# Designing a minibinder against a DUF6917 domain-containing protein

The target is a bacterial DUF6917 domain-containing protein, and the binder is an 86-residue minibinder.

Target sequence: MVPTDPYVTGLLQENFFAQKSPVAGRLVVVLRGHLEGRELELIPQPSRAVTAGEVHELVAVDEPKAGPGRVVNRVAFLGFVEFLSGGVLVAGDEVRVGGRVVGRLAGYDLTHMPNHMNLVILTPGALSGEEMGLELGAAVGFAGSGEEREGTHG

Starting design: MALPFNVEIEASIRAFLPPDKEFSEETLEREIAPRIRQVIREVAEKYGVEVEDDGDPDEVRLKGVKHDDAGSIVQELLRRSRALQQ

The two are predicted to dock like this:
């Protein structure tokens, strides 16, 4: 009774290779501020684990080549997220705040460790959190990109 | 040498509540908000930053915050505000 068409086979491969659980937090602070010439160095690793209760900073950049191992200069400060669940953040994750897509995770800066890390998000235009209209207490989500399923495959 | 950089921090008392607890609006206004506002004033004094409080019961703004201090300020506000909920 199992269908033998290529669709079934392709779906199974996508489920095994593309699966990443979403990671959730909430926005505990909204920031207003920009800095040019920051020379923010993103670490070369594309992924980092977080646990519930960790608080990290969200930073927006608009330089299209932002990614692991790259340097970015135009930054806008979004806010601080408190993670509600543990998981793995991966460069390329879609980042949502209050249900709105704000950009894609580009990488990490560790300048302020051990207090917190900067989660660097590639956004159109690099607006700060206040300018973007982010709301205090909003849900923050990090989800696998592209054809990643949020609840369809899981 | 390094240029000083300041940010503004926008916060609300609701952001400093434990994420796993719910409170009635009455309890928030009567019991919790005054205590959190006191924590905000004390932390602001410690870091030498200005508190802008225009009477909005849910929102405060910290001005003149050195960005290098922002993470420490946020962590302290969360820690102390939640300690009041014991």
């Amino acid at each position: 009774m199992v269908p033998t068409d290529p669709y079934v086979t392709g779906l199974l491969q996508e489920n095994f290779f593309a699966q990443k659980s979403p990671v959730a937090g909430r926005l505990v602070v909204v920031l207003r501020g920009h800095l040019e010439g920051r020379e923010l160095e993103l670490i070369p690793q594309p992924s980092r684990a977080v646990t519930a209760g960790e608080v990290h900073e969200l930073v927006a950049v608009d330089e299209p080549k932002a990614g692991p191992g790259r340097v970015v200069n135009r930054v806008a400060f979004l806010g601080f997220v408190e993670f509600l669940s543990g998981g793995v953040l991966v460069a390329g994750d879609e980042v949502r705040v209050g249900g709105r897509v704000v950009g894609r995770l580009a990488g990490y800066d560790l300048t302020h460790m051990p207090n917190h890390m900067n989660l660097v998000i590639l956004t159109p235009g690099a607006l700060s959190g206040e300018e973007m209209g982010l709301e205090l207490g909003a849900a923050v989500g990090f989800a696998g990109s592209g054809e990643e399923r949020e609840g369809t495959h899981g | 040498m390094a240029l000083p950089f300041n940010v503004e921090i926008e916060a609300s008392i609701r952001a400093f509540l434990p994420p796993d607890k719910e409170f009635s609006e009455e309890t928030l206004e009567r019991e919790i908000a005054p205590r959190i506002r006191q924590v905000i004033r004390e932390v602001a004094e410690k870091y030498g930053v200005e508190v802008e409080d225009d009477g909005d019961p849910d929102e405060v703004r910290l001005k003149g915050v050195k960005h290098d201090d922002a993470g420490s300020i946020v962590q302290e506000l969360l820690r102390r505000s939640r300690a009041l909920q014991q």

Every structure and every outcome below is a prediction model's opinion, not a laboratory measurement.

## I9M/E10L/E59I

I9 and E10 are neighbors on the binder's first strand. I9 lies against target V29 and L31. E10 pairs backbone to backbone with target V30, and its side chain touches V30 and L136 while holding a negative charge near target E130. E59, on the third strand, has no steady contact.

This mutant scores above the starting design and becomes the running best, so M9, L10 and I59 carry forward. M9 keeps the contacts of I9, L10 keeps the backbone pairing and rests on V30 and E130, and I59 now reaches L136. Removing a negative charge from beside E130 probably helps, though the three substitutions are not separated.

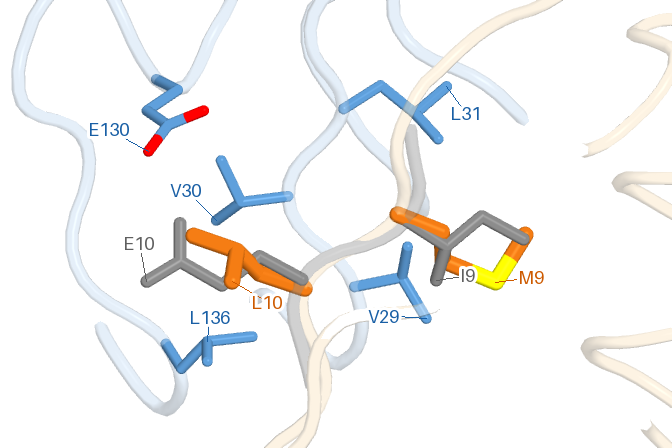
I9M and E10L beside target V29, V30, L31, E130 and L136, with the old side chains gray, the new ones orange and the target blue. These views use one predicted model apiece and draw its polar contacts as dashes; the description keeps to bonds found in a majority of the models.

## M9A/A11R/G71L

M9 covers target V29 and L31. A11, further along the same strand, only grazes V28 and L136. G71, on the binder's second helix, passes close to target F80, N115 and H116.

The predicted effect is strongly negative, and the running best stays. The model no longer settles on a reliable interface, so there are no new contacts to read. Bulk at the tight G71 position, lost bulk at M9 or a new charge at position 11 could each contribute.

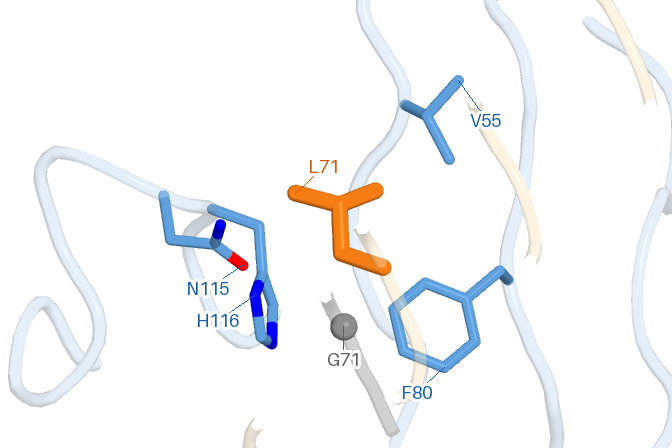
G71L on the second helix, near target V55, F80, N115 and H116.

## S12L/P18Q/G71D

S12, at the end of the first strand, touches target L136. P18, in the following loop, lightly meets target R26. G71 again sits close to F80, N115 and H116.

This mutant is computed to be far less favorable than the running best, which is kept. Once more the model finds no dependable interface. Position 71 may have little room for any side chain, but S12L and P18Q changed too, so the cause stays open.

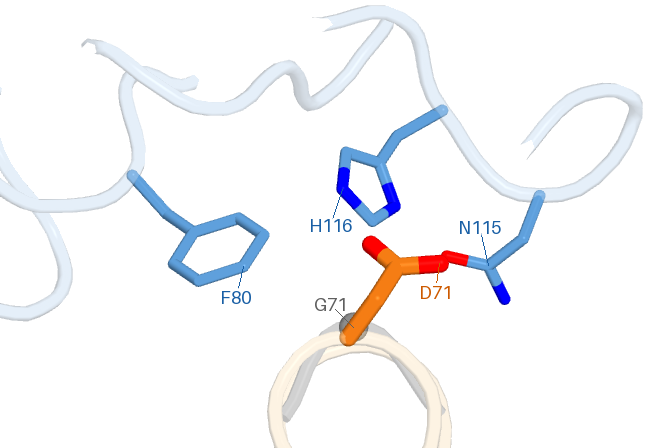
G71D laid onto the earlier design's pose, near target F80, N115 and H116.

## A11K/S72P/V74H

A11 makes only slight contact with V28 and L136. On the second helix, S72 brushes target N115, and V74 fills a greasy spot against target V29 and F80.

Predicted binding is greatly reduced, and none of these substitutions is kept. K11 now lies along V29, while H74 touches V28 and V29 but leaves F80. Q75 loses its H-bond to the backbone of N115, and A15 loses its backbone H-bond to R26. A likely factor is proline's poor fit within a helix, perhaps compounded by a more polar residue at 74.

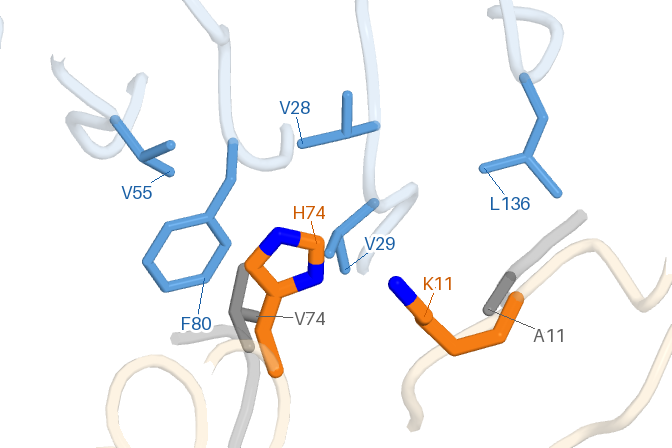
A11K and V74H near target V28, V29, V55, F80 and L136.

## E8Q/L10F/A11M

E8 pairs backbone to backbone with target R32, and its side chain sits near E130, another negative charge. L10 covers V30 and E130, and A11 has its light touch on V28 and L136.

Predicted binding is unchanged, and the running best stays. Q8 keeps the backbone pairing without the like charge, F10 keeps all of L10's contacts, and M11 gains V29. Elsewhere, I59 loses L136 and R61 loses its salt bridge with E130. These gains and losses may simply offset each other.

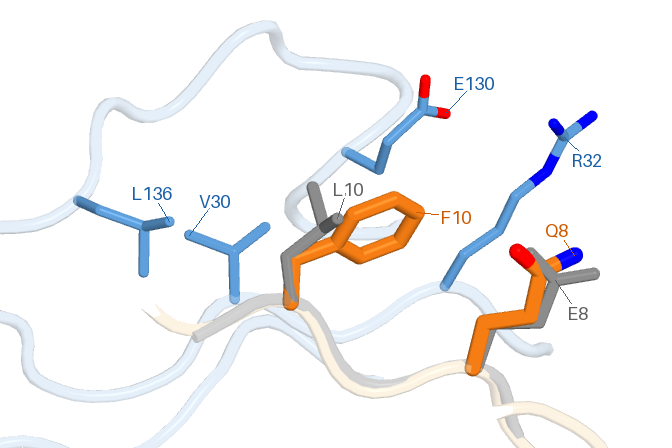
E8Q and L10F near target V30, R32, E130 and L136.

## E8T/A15S/Q75E

E8 is the strand residue paired with R32 and close to E130. A15, in the loop after the strand, makes a backbone H-bond to target R26 and touches V28. Q75, on the second helix, uses its side chain to H-bond the backbone of N115.

This mutant scores level with the running best, which remains in place. T8 keeps the backbone pairing, and S15 still touches V28 but loses the H-bond to R26. E75 only skims N115. Relief of the charge clash at position 8 may compensate for the weaker contacts.

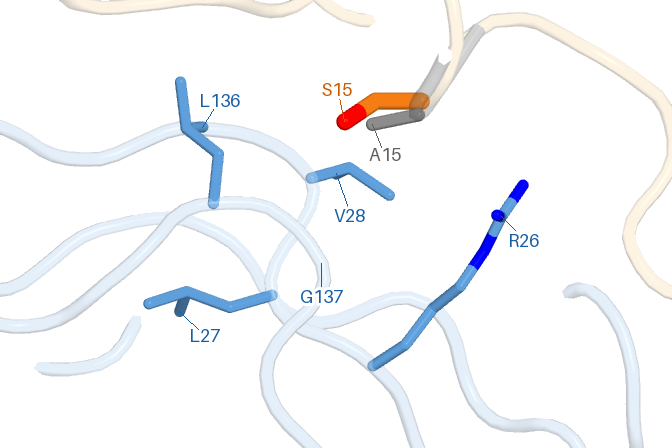
A15S in the loop near target R26, L27, V28, L136 and G137.

## E8W/L10Y/A15W

The same three regions of target surface are involved: R32 and E130 for E8, V30 and E130 for L10, and R26 and V28 for A15. Here each position receives a large aromatic side chain.

The mutant is expected to have reduced affinity, and the running best is retained. W8 keeps its backbone pairing and now covers R32, while Y10 holds the contacts of L10. W15 reaches R26, L136 and G137, but gives up V28 and the backbone H-bond. Tryptophan may be too large for the loop position, though W8 changed alongside it.

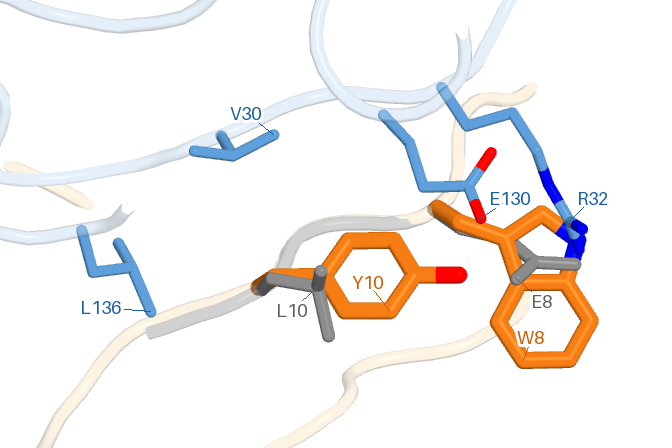
E8W and L10Y near target V30, R32, E130 and L136.

## E8D/A11V/A15V

E8 is paired with R32 and near E130, A11 lightly touches V28 and L136, and A15 combines a backbone H-bond to R26 with contact on V28.

The predicted effect is positive. This mutant becomes the running best, and D8, V11 and V15 carry forward. D8 keeps the backbone pairing, and its shorter side chain is no longer flagged as close to E130. V11 adds a light touch on V29. V15 keeps both of A15's contacts and adds L136, so modest greasy bulk plausibly suits this patch. No single substitution can claim the gain.

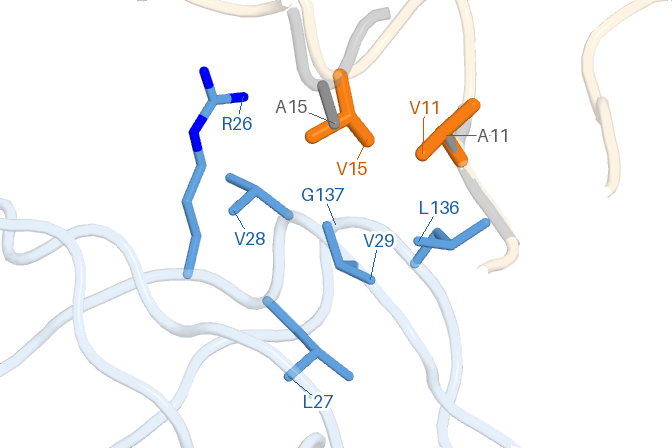
A11V and A15V near target R26, L27, V28, V29, L136 and G137.

## M1Q/F5V/V7I

M1 has no steady contact. F5, in the loop before the first strand, rests on target L35 and F77. V7, at the start of that strand, touches L31 and F77.

Predicted binding is unchanged, and the running best stays. V5 and I7 keep the contacts of the residues they replace, and Q1 merely grazes target R38. Swapping one greasy side chain for another seems to preserve this patch.

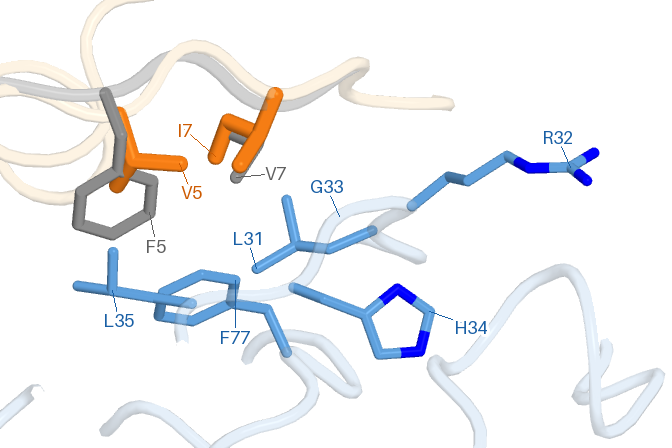
F5V and V7I near target L31, R32, G33, H34, L35 and F77.

## V7I/I36V/V49A

V7 again covers L31 and F77. I36, on the first helix, and V49, in a loop, have no steady contact with the target.

The mutant is computed to be neither better nor worse, and the running best is kept. I7 repeats V7's contacts, while V36 and A49 still touch nothing. V74 loses V55, a shift the substitutions don't obviously explain. Modest size changes away from the interface probably matter little here.

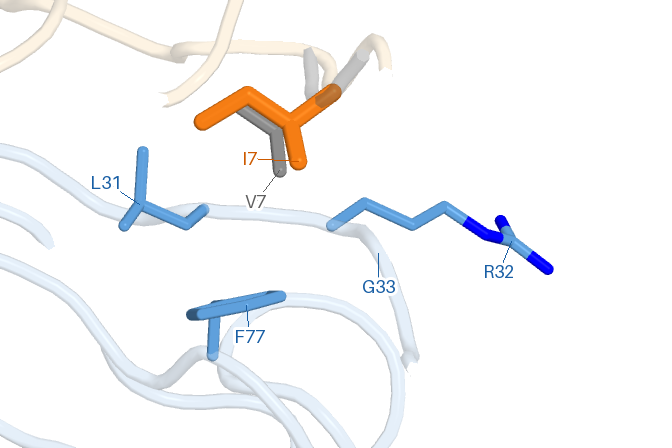
V7I near target L31, R32, G33 and F77.

## L3F/V7I/L28F

L3 lightly touches target L35 from the opening loop, V7 sits on L31 and F77, and L28 lies on the first helix without a steady target contact.

This one scores about even with the running best, which doesn't change. F3 shifts its light touch to G37, I7 now meets L31 and R32 instead of F77, and F28 stays clear of the target. The interface core is largely preserved, which fits the flat result.

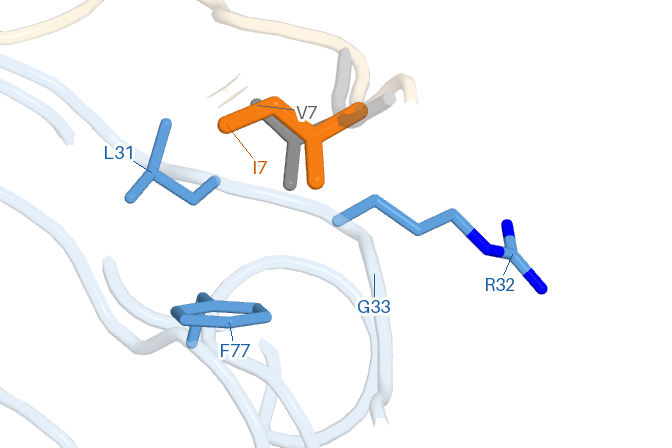
V7I, in its second helping of target L31, R32, G33 and F77.

## D8I/L10Y/Q75N

D8 pairs backbone to backbone with R32, L10 does the same with V30 while covering V30 and E130, and Q75 H-bonds the backbone of N115.

No change in affinity is expected, and the running best stays. I8 keeps its pairing and lies on R32, Y10 matches L10's contacts, and N75 still H-bonds N115. Yet V15 and L17 lose their backbone H-bonds to R26, and R61 loses its salt bridge with E130. The contacts alone don't explain why these losses cost nothing.

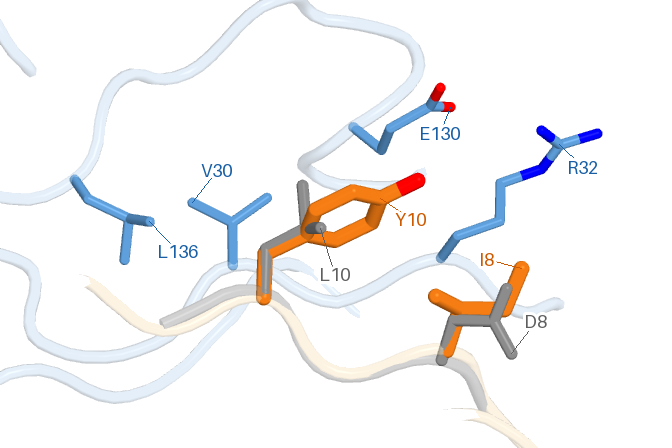
D8I and L10Y near target V30, R32, E130 and L136.

## F5H/A70Q/L78Y

F5 rests on L35 and F77. On the second helix, A70 sits against target F80, and L78 lightly touches V28 and V55.

The predicted effect is strongly negative, so nothing is kept. H5 holds L35 but loses F77. Q70 touches L31 and F80 and H-bonds target E57, while Y78 H-bonds target E82. H67, however, loses its contacts with E57. New polar contacts evidently don't guarantee a better prediction; bulkier, more polar side chains may disturb a snug helix face.

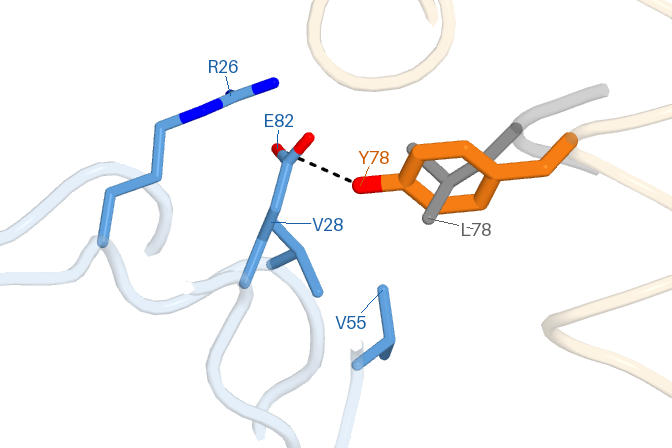
L78Y near target R26, V28, V55 and E82.

## P19D/R61H/H67L

P19 lightly touches R26 from its loop. R61, on the third strand, forms a salt bridge with E130. H67, on the second helix, H-bonds E57 and also touches F77.

This mutant neither gains nor loses in the prediction, and the running best remains. D19 forms a salt bridge with R26, H61 has no steady contact, and L67 keeps only F77. D8 also gains a salt bridge with R32. New charge pairs may be making up for the lost ones.

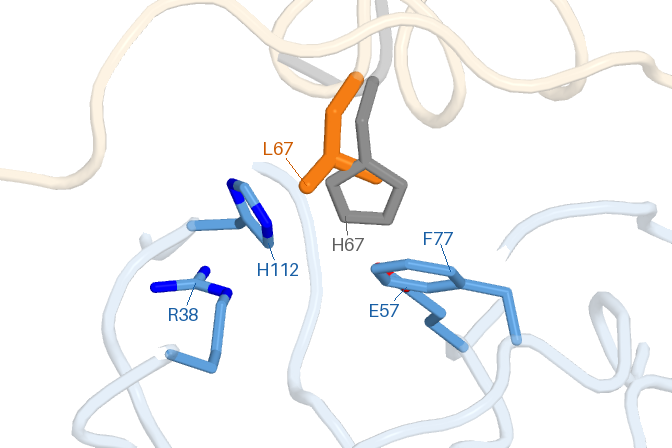
H67L near target R38, E57, F77 and H112.

## D8E/L10E/K21V

D8 is paired with R32, and L10 with V30, where it also covers E130. K21, in a loop, has no steady contact.

The mutant scores below the running best, which is kept. E8 gains a salt bridge with R32 but comes close to E130. E10 keeps its backbone pairing, loses its side-chain contact with V30 and also nears E130. Crowding negative charges around E130 is a reasonable explanation.

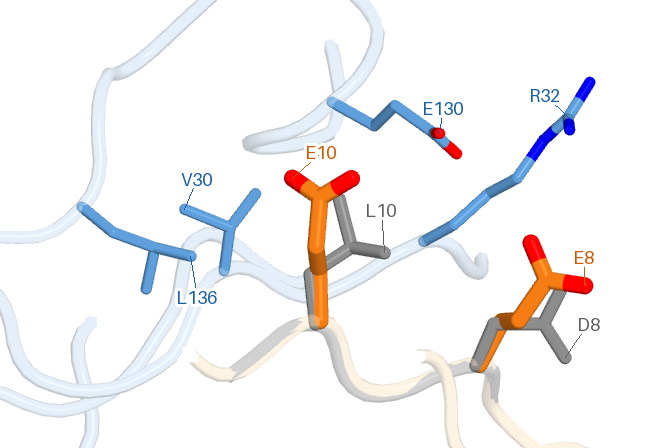
D8E and L10E near target V30, R32, E130 and L136.

## M9V/L10E/D68S

M9 covers V29 and L31, L10 covers V30 and E130, and D68, on the second helix, lightly touches target H112.

Predicted affinity falls sharply, and the running best stays. V9 keeps M9's contacts. E10 retains the backbone pairing but swaps its side-chain contacts for L136, and S68 loses H112. Replacing a greasy residue with a charged one at position 10 is a likely contributor.

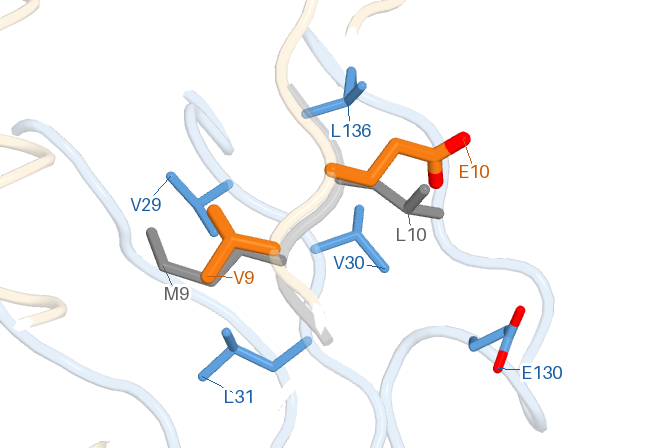
M9V and L10E near target V29, V30, L31, E130 and L136.

## M9L/L10I/R82Q

M9 and L10 cover V29, L31, V30 and E130. The binder's R82, near the end of the second helix, forms a salt bridge with the target's own E82, though it also sits near R26, a like charge.

The mutant is computed to be much less favorable, and it is set aside. L9 and I10 repeat the old contacts, whereas Q82 only skims E82. The lost charge pair may matter, but the intact contacts at 9 and 10 don't rule out a cost there.

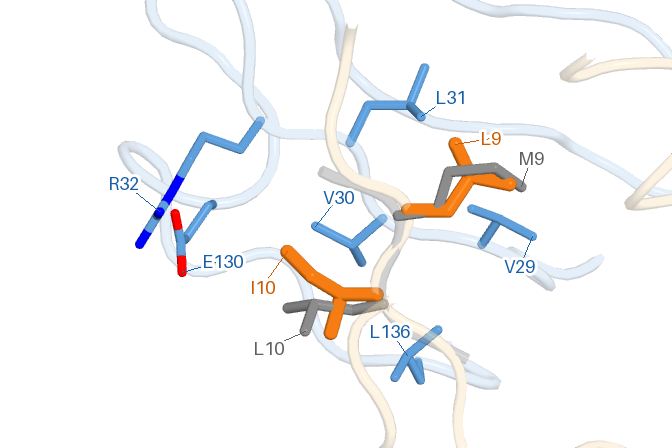
M9L and L10I near target V29, V30, L31, R32, E130 and L136.

## M9I/L10E/V15A

M9 covers V29 and L31, L10 covers V30 and E130, and V15 joins its backbone H-bond to R26 with contacts on V28 and L136.

Predicted binding is far below that of the running best, which is kept. I9 holds the same contacts, E10 is back beside E130, and A15 keeps only the backbone H-bond. R61 also loses its salt bridge with E130. Returning a negative charge to position 10 probably hurts, with lost greasy contact at 15 a possible addition.

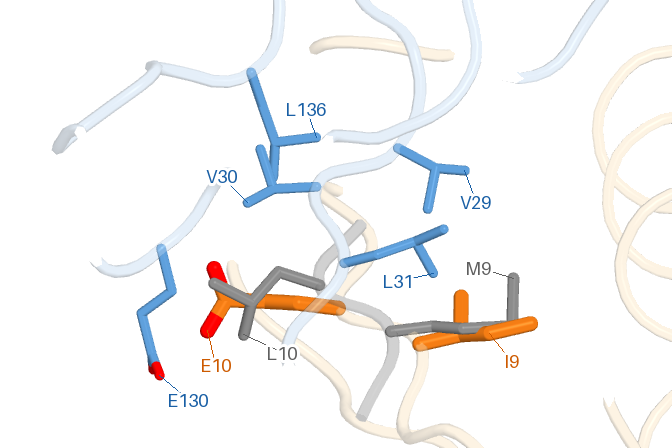
M9I and L10E near target V29, V30, L31, E130 and L136.

## The final design

The overall best is the E8D/A11V/A15V mutant, which also carries I9M, E10L and E59I. It is predicted to be far better than the starting design.

Final design: MALPFNVDMLVSIRVFLPPDKEFSEETLEREIAPRIRQVIREVAEKYGVEVEDDGDPDIVRLKGVKHDDAGSIVQELLRRSRALQQ

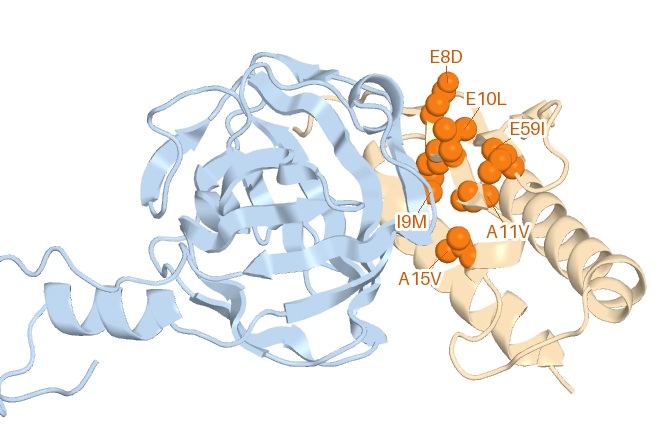
The whole final complex, with the target pale blue, the binder pale orange and the side chains that differ from the start shown as orange spheres.

## What this target wants from a binder

The predictions favor a first strand that pairs its backbone with target R32 and V30, using positions 8 and 10. Position 10 favors a greasy or aromatic side chain over V30. Glutamate there accompanies a worse result in all three mutants that restore it, always with other changes. Position 8 is more forgiving: aspartate is in the best design, and glutamine, threonine and isoleucine appear in mutants that hold level. Extra negative charge near E130 looks best avoided.

Position 9 needs to cover V29 and L31. Methionine is in the best design, but its alternatives were never tested alone. Position 7 accepts valine or isoleucine, and position 5 appears to accept phenylalanine or valine. In the loop, valine at 15 suits V28 and L136, while tryptophan is a doubtful choice.

On the second helix, the predictions favor small or greasy residues at 70, 74 and 78 against F80, V55 and their neighbors, glycine at 71, and arginine at 82 facing target E82. Substitutions at these positions came only in mutants that fell far behind, but always in company, so each is a caution rather than a rule. Positions 61, 67 and 75 seem more adaptable. The broad lesson is to match the greasy strand with greasy side chains, place charges opposite their partners, and avoid crowding the helix.